Target sequence: MGVTLTWQEEFSLVLAELLDENLILLKERCDSKEELLEAMVNRLVQTGRVNDKEELLRIVLEREKIASTGFGRGVAMPHGRTEVVDRVVIVFARIDQGVDFGALDGKPVYLIFLLVTPERDTASYLMALAELSRLLKKDSFREKLLHCQTAAEVIQAFREEN

Starting binder sequence: DDEERFIREFEELEKELQEAMKSGKKIDFAAILEFLERVAEKPSKESQELVDRFIDLFIIYIFFYDDQ

Co-folded model of the target and the binder:
Amino acid sequence: MGVTLTWQEEFSLVLAELLDENLILLKERCDSKEELLEAMVNRLVQTGRVNDKEELLRIVLEREKIASTGFGRGVAMPHGRTEVVDRVVIVFARIDQGVDFGALDGKPVYLIFLLVTPERDTASYLMALAELSRLLKKDSFREKLLHCQTAAEVIQAFREEN
Amino acid sequence: DDEERFIREFEELEKELQEAMKSGKKIDFAAILEFLERVAEKPSKESQELVDRFIDLFIIYIFFYDDQ
């Protein structure tokens, strides 16, 4: 095939199609980032995406101990690579009252995206995190997510960012 | 030595990313992706740890330093 696609053209549809209404947690309430991460992992187990809760939670918490994934502007992107998932999965949680994530800017986090990818699929991992980061740095996109009332609205917000 | 070559390539990409943070130069995402695909063909514990370090730096670059 003589046509080369850009990484954006190949992956522009991936985020909206990777999102699952059952993995979008609006109006969550948690006292700590550890409780929040456990709740997000539990949802993956409940939906059948992961069978080994303890291993996934261990990997995510160990990665978070190295350096906070609360990068600022109210956003955290906890992530991990493990073969307990067979493809890229994304869990989104919104905490309206904020959670102390140890963010780099010292402020609460309200929008949390947990990204888990098989170790063998580093390219998809990089591309998903890059596209998430590109969208979440936009003030208007974060505002849109803060006002979504349903999981379907969240997925539609990602679709509109073509 | 394939492992030694991978380490040198990671170090060069990491250096380019750090320079892009300082200067605002754009990075070559296609080169990064091509390199990561090669790592995925022959993963090792050492190369995966370098990938993890690079990905964290890359997220910071996109989130704070990619000016467009």

The target is a PTS EIIA type-2 domain-containing protein from unclassified Candidatus Latescibacteria, and the binder is a 68-residue minibinder. All structures and binding outcomes here come from computation; none has been measured.

The site combines a largely hydrophobic helical face (Thr122 to Lys137, with Trp7 alongside), a loop carrying Phe71 and Arg73, and a polar patch of Arg63, His79 and Arg81. The binder's second helix lies against the helical face, while its third reaches all three regions.

## Step 1: positions 58 and 63

With binder Phe58 to Pro and Phe63 to Tyr, predicted affinity decreases sharply. Phe58 originally rests on target Leu126 and Ala130, and Phe63 sits among target Phe71, Arg73, Val75, Ser133, Leu136 and Lys137. The mutant cannot be placed reliably. Proline may disrupt the third helix, or the added hydroxyl may fit poorly.

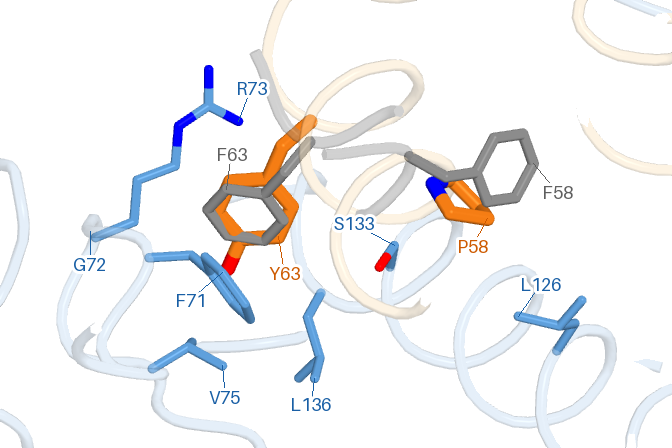
Binder Phe58 to Pro and Phe63 to Tyr near target Phe71, Leu126 and Ser133, with old side chains gray, new ones orange and target residues blue. Only one of the repeated predictions is pictured each time, with dashes for its possible hydrogen bonds; only those that persist from model to model count as bonds in the text.

## Step 2: positions 32, 34 and 49

Binder Ile32 to Ser, Glu34 to Lys and Glu49 to Ala increase predicted affinity, and this design becomes the current lead. Position 32 only grazes target Leu126 before and after, and the others make no persistent contact. Binder Asp56 and Asp66 even lose a hydrogen bond and a salt bridge, respectively, so the contacts do not explain the gain.

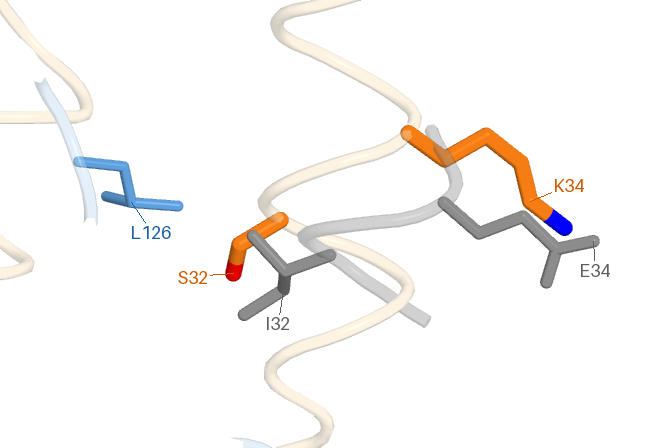
Binder Ile32 to Ser and Glu34 to Lys, with target Leu126.

## Step 3: positions 63 and 68

Binder Phe63 to Val and Gln68 to Asp bring a large decrease in predicted affinity. Valine reaches only target Phe71, leaving the pocket around Val75 and Leu136, and the binder shifts. Asp68 loses glutamine's faint contact with target Arg134 and Lys137. Valine is probably too short to replace the ring.

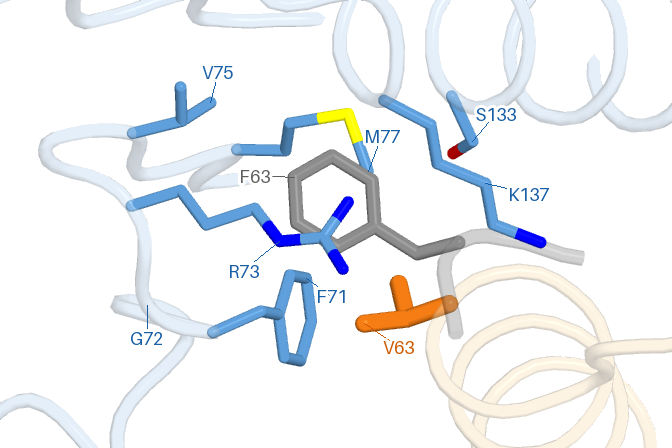
Binder Phe63 to Val, with target Phe71, Val75 and Ser133.

## Step 4: positions 26, 59 and 63

Predicted affinity decreases steeply with binder Lys26 to Glu, Ile59 to Leu and Phe63 to Leu. Glu26 lets go of target Val3, and Leu59 keeps target Leu129 but loses Phe71. Leu63 moves onto target Phe71 and Met77 as the binder shifts again, suggesting that hydrophobicity alone is insufficient at 63.

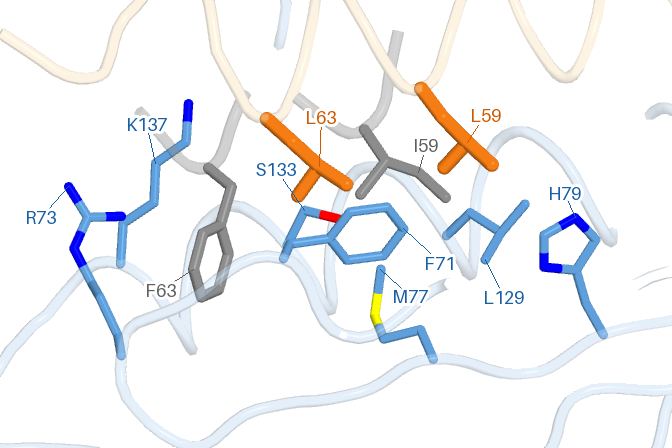
Binder Phe63 to Leu and Ile59 to Leu, with target Phe71, Met77 and Leu129.

## Step 5: positions 58 and 68

Binder Phe58 to Gln and Gln68 to Leu decrease predicted affinity. Gln58 retains target Leu126 but loses Ala130, while Leu68 settles against target Arg134. A polar amide is likely a poor cover for the nonpolar surface under Phe58.

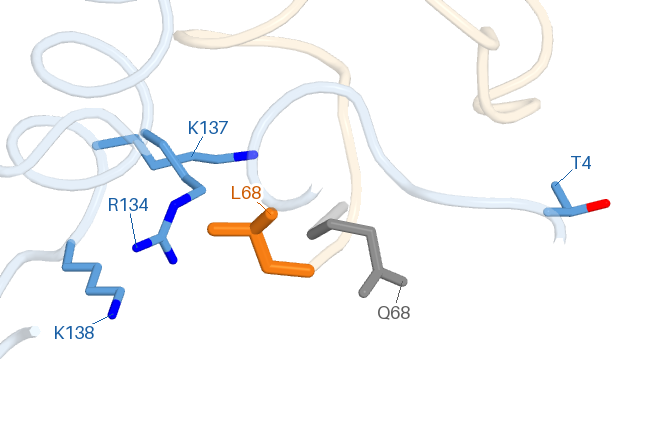
Binder Gln68 to Leu, with target Arg134 and Lys137.

## Step 6: positions 27, 33 and 52

After binder Ile27 to Met, Leu33 to Phe and Asp52 to Ser, predicted affinity decreases greatly. Met27 leaves target Val3, and Phe33 trades target Ala123 for Trp7 and Met127. Ser52 loses both the packing against target Arg63 and the salt bridge to Arg81. Removing an acid between two arginines is plausibly costly, though it is not tested alone.

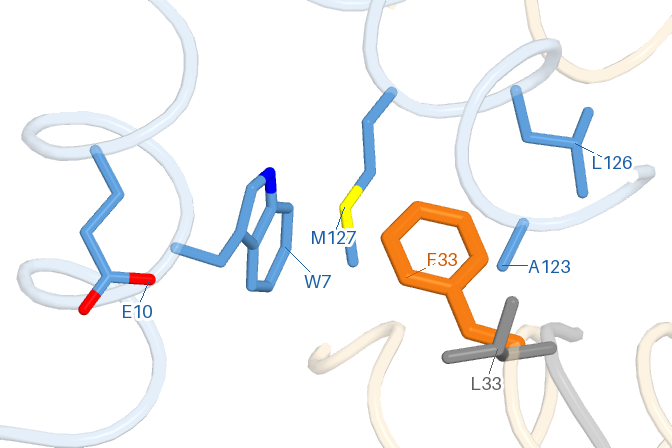
Binder Leu33 to Phe, with target Trp7, Ala123, Leu126 and Met127.

## Step 7: positions 29 and 48

The pair of binder Phe29 to Pro and Gln48 to Met decreases predicted affinity. Proline keeps target Trp7 but loses the ring's contacts with Leu126 and Met127. Methionine preserves the backbone hydrogen bond to target Arg81 but cannot replace glutamine's side-chain bond. Either loss could matter.

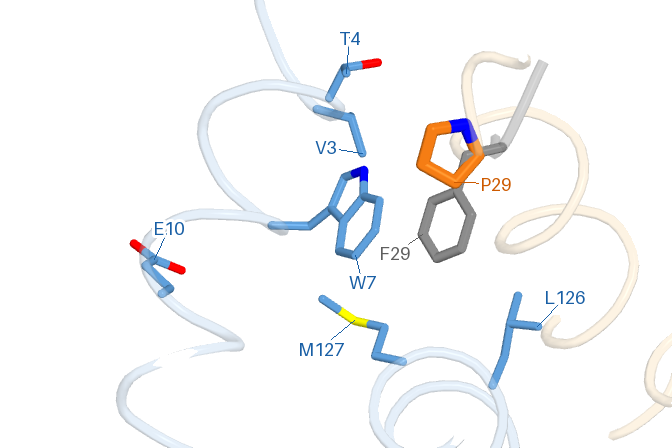
Binder Phe29 to Pro, with target Trp7, Leu126 and Met127.

## Step 8: positions 27 and 29

Binder Ile27 to Glu and Phe29 to Tyr decrease predicted affinity sharply. No dependable binding pose emerges. Both mutations put polar groups where nonpolar ones met the target, at Val3 and around Trp7 respectively, which may be unfavorable.

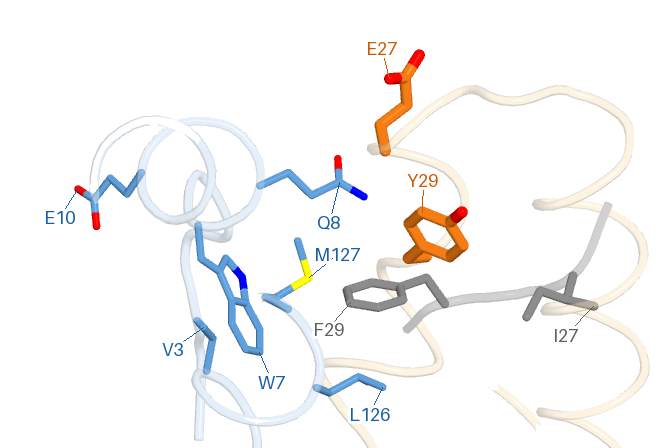
Binder Phe29 to Tyr and Ile27 to Glu, with target Val3, Trp7 and Leu126.

## Step 9: positions 29 and 37

A large decrease in predicted affinity follows binder Phe29 to Trp and Glu37 to Phe. Trp29 has no lasting contact. Phe37, replacing a glutamate that only brushed target Thr122, takes over Trp7 and Met127 and adds Phe11 and Ala123. The binder shifts, so the new packing seems to displace existing contacts.

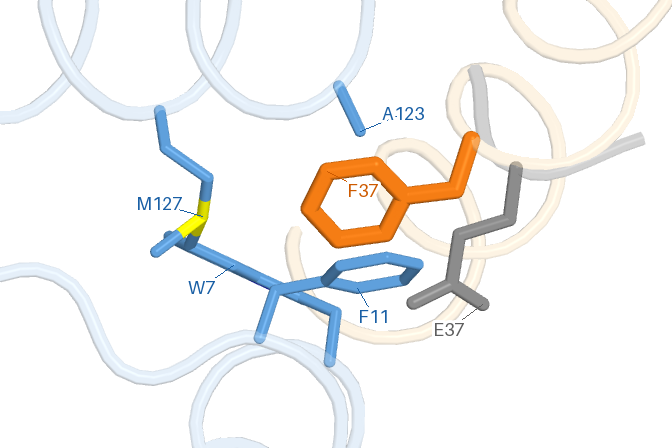
Binder Glu37 to Phe, with the old binder laid onto the new pose beside target Trp7, Phe11, Ala123 and Met127.

## Step 10: positions 26, 33 and 37

Predicted affinity decreases with binder Lys26 to Glu, Leu33 to Ala and Glu37 to Gly. Contact with target Val3 weakens, and Ala33 hardly reaches target Ala123 and Leu126, which leucine covered. Gly37 makes no contact and may also loosen the second helix.

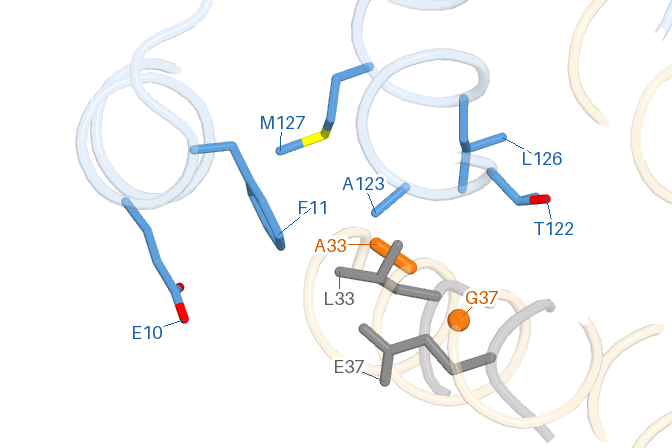
Binder Leu33 to Ala and Glu37 to Gly, with target Thr122, Ala123 and Leu126.

## Step 11: positions 63 and 67

With binder Phe63 to His and Asp67 to Trp, predicted affinity decreases heavily. The complex is too uncertain to read new contacts. Asp67 only skimmed target Lys137, whereas Phe63 filled a pocket that may not suit histidine's smaller, polar ring.

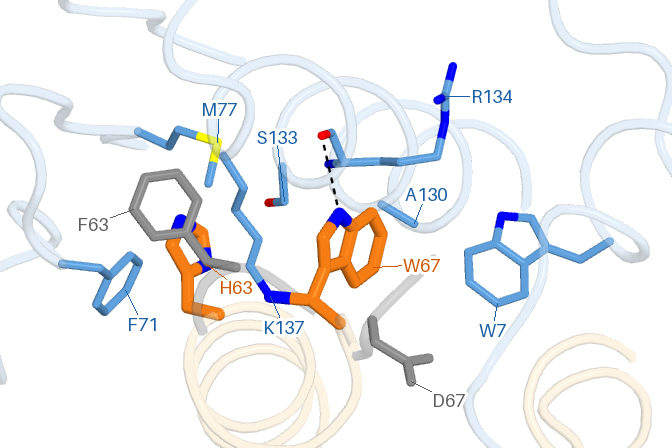
Binder Phe63 to His and Asp67 to Trp, with target Phe71, Ser133 and Lys137.

## Step 12: positions 64 and 68

Predicted affinity increases with binder Phe64 to Tyr and Gln68 to Asn, and both join the current lead. Phe64 lay against target Phe71 and Arg73; tyrosine keeps Arg73 and hydrogen-bonds to the Phe71 backbone. Asn68 moves from the fringe of target Arg134 and Lys137 to Met1, and binder Asp52 gains a salt bridge to target Arg63. A hydroxyl plausibly suits the loop's exposed backbone, but its contribution is not isolated.

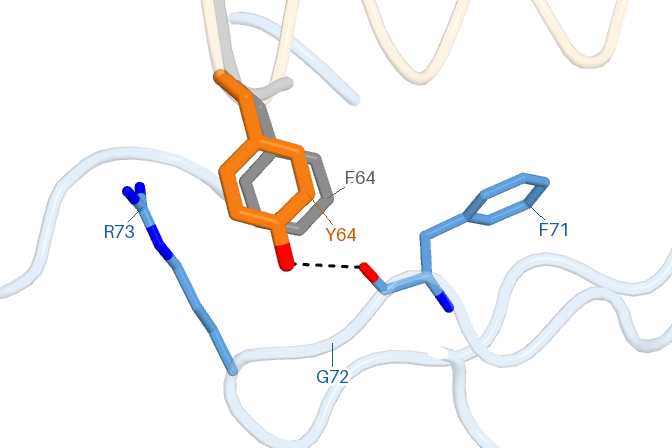
Binder Phe64 to Tyr, with target Phe71, Gly72 and Arg73.

## Step 13: positions 40 and 52

Binder Ala40 to Leu and Asp52 to Glu decrease predicted affinity. The longer acid keeps target Arg63 and hydrogen-bonds to His79 and Tyr125, but loses the Arg81 salt bridge. Leu40 presses on target Arg81 and Thr122, which binder Val51 and Leu36 respectively give up, so it may be crowding its neighbors.

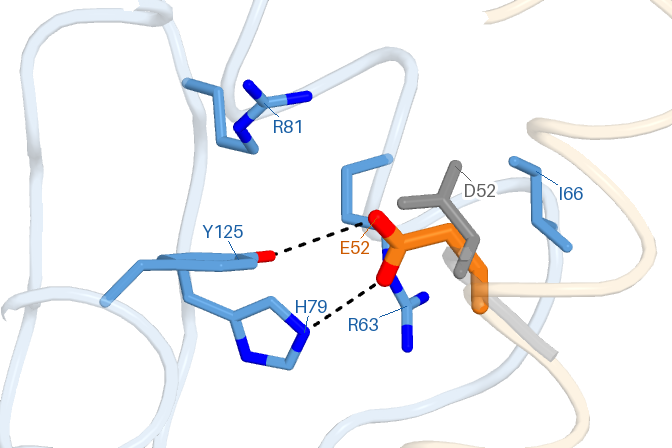
Binder Asp52 to Glu, with target Arg63, His79, Arg81 and Tyr125.

## Step 14: positions 37, 52 and 66

Together, binder Glu37 to Asp, Asp52 to Glu and Asp66 to Gly decrease predicted affinity by a wide margin. This time Glu52 keeps target Arg81 and loses Arg63. Gly66 retains the backbone bond to target Lys137 but not the salt bridge, and Asp37 drops a marginal contact with Thr122. The two lost ion pairs may contribute.

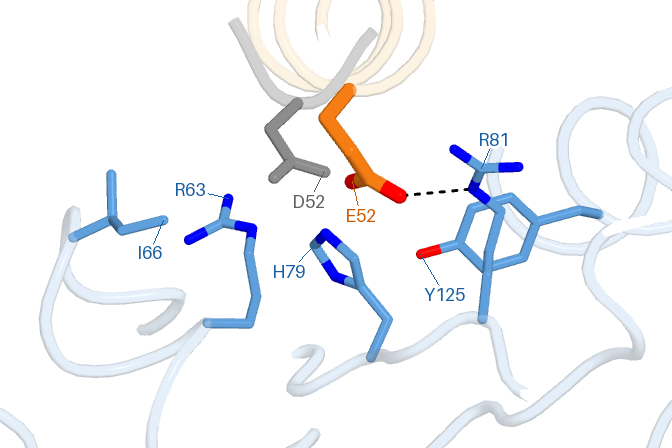
Binder Asp52 to Glu, with target Arg63, Ile66 and Arg81.

## Step 15: positions 17 and 56

Binder Leu17 to Ile and Asp56 to Asn increase predicted affinity and are carried into the current lead. Position 17, in the first helix, stays off the interface. Asn56 exchanges the salt bridge to target Arg63 for a hydrogen bond, bonds to the target Ser68 backbone and lies against Phe71. Binder Asp52 also gains contact with target Ile66. An amide can both donate and accept hydrogen bonds, which may suit this spot, although Ile17 could contribute indirectly.

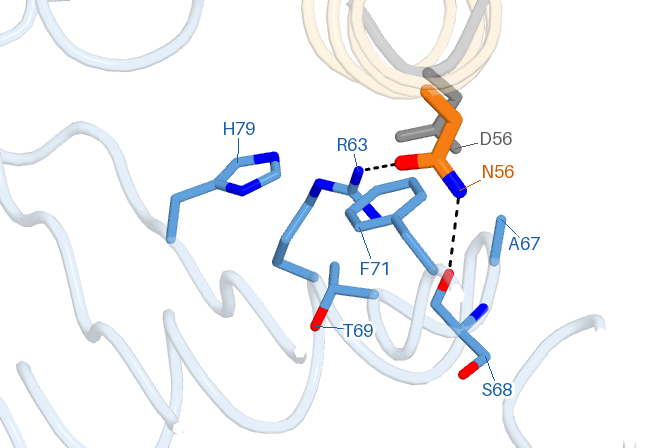
Binder Asp56 to Asn, with target Arg63, Ser68 and Phe71.

## Step 16: positions 3 and 52

Predicted affinity is essentially unchanged by binder Glu3 to Asp and Asp52 to Glu, so the current lead stays. Position 3 remains out of contact. Glu52 now holds both target Arg63 and Arg81 and bonds to His79 and Tyr125, while binder Ile55 loses target His79 and Leu129. These gains and losses may cancel; glutamate appears tolerable when both salt bridges survive.

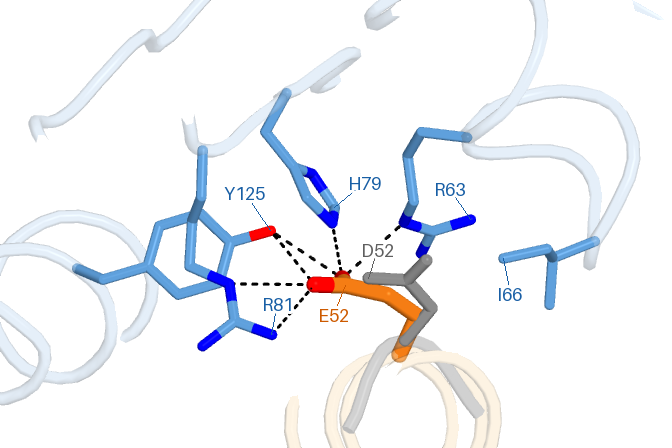
Binder Asp52 to Glu, with target Arg63, His79, Arg81 and Tyr125.

## What the target wants

The best design comes from step 15. It carries Leu17 to Ile, Ile32 to Ser, Glu34 to Lys, Glu49 to Ala, Asp56 to Asn, Phe64 to Tyr and Gln68 to Asn. Its interface is confidently modelled, and its predicted affinity is far above the starting design's.

Final binder sequence: DDEERFIREFEELEKEIQEAMKSGKKIDFAASLKFLERVAEKPSKESQALVDRFINLFIIYIFYYDDN

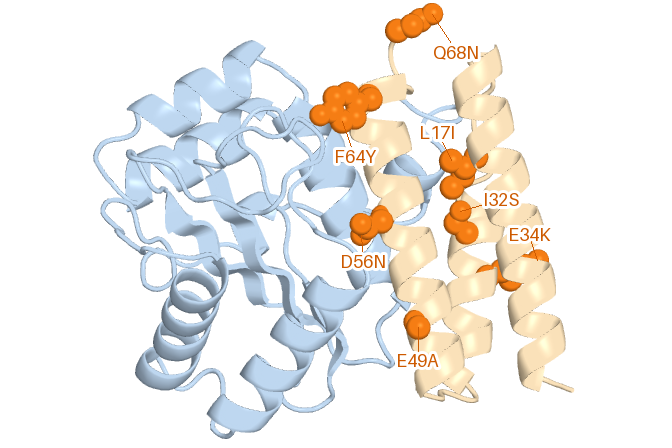
The final complex, with the target pale blue, the binder pale orange and side chains that differ from the start as orange spheres.

Mutations always came in groups, so preferences at single positions are inferences. The predictions favor a hydrophobic core built on three binder phenylalanines: Phe29 against target Trp7 and Met127, Phe58 over Leu126 and Ala130, and Phe63 between the Phe71 loop and Leu136. Aliphatic binder residues at 33, 36, 55, 59, 60 and 62 complete the packing.

Around that core, they favor an acid at binder position 52 that reaches both target Arg63 and Arg81, an amide at 56 for target Arg63 and the Ser68 backbone, and tyrosine at 64 for the target Phe71 backbone. They argue against replacing the three phenylalanines, even with other aromatics, and against helix prolines, extra bulk at 37 or 40, and acids at 26 or 27 beside target Val3.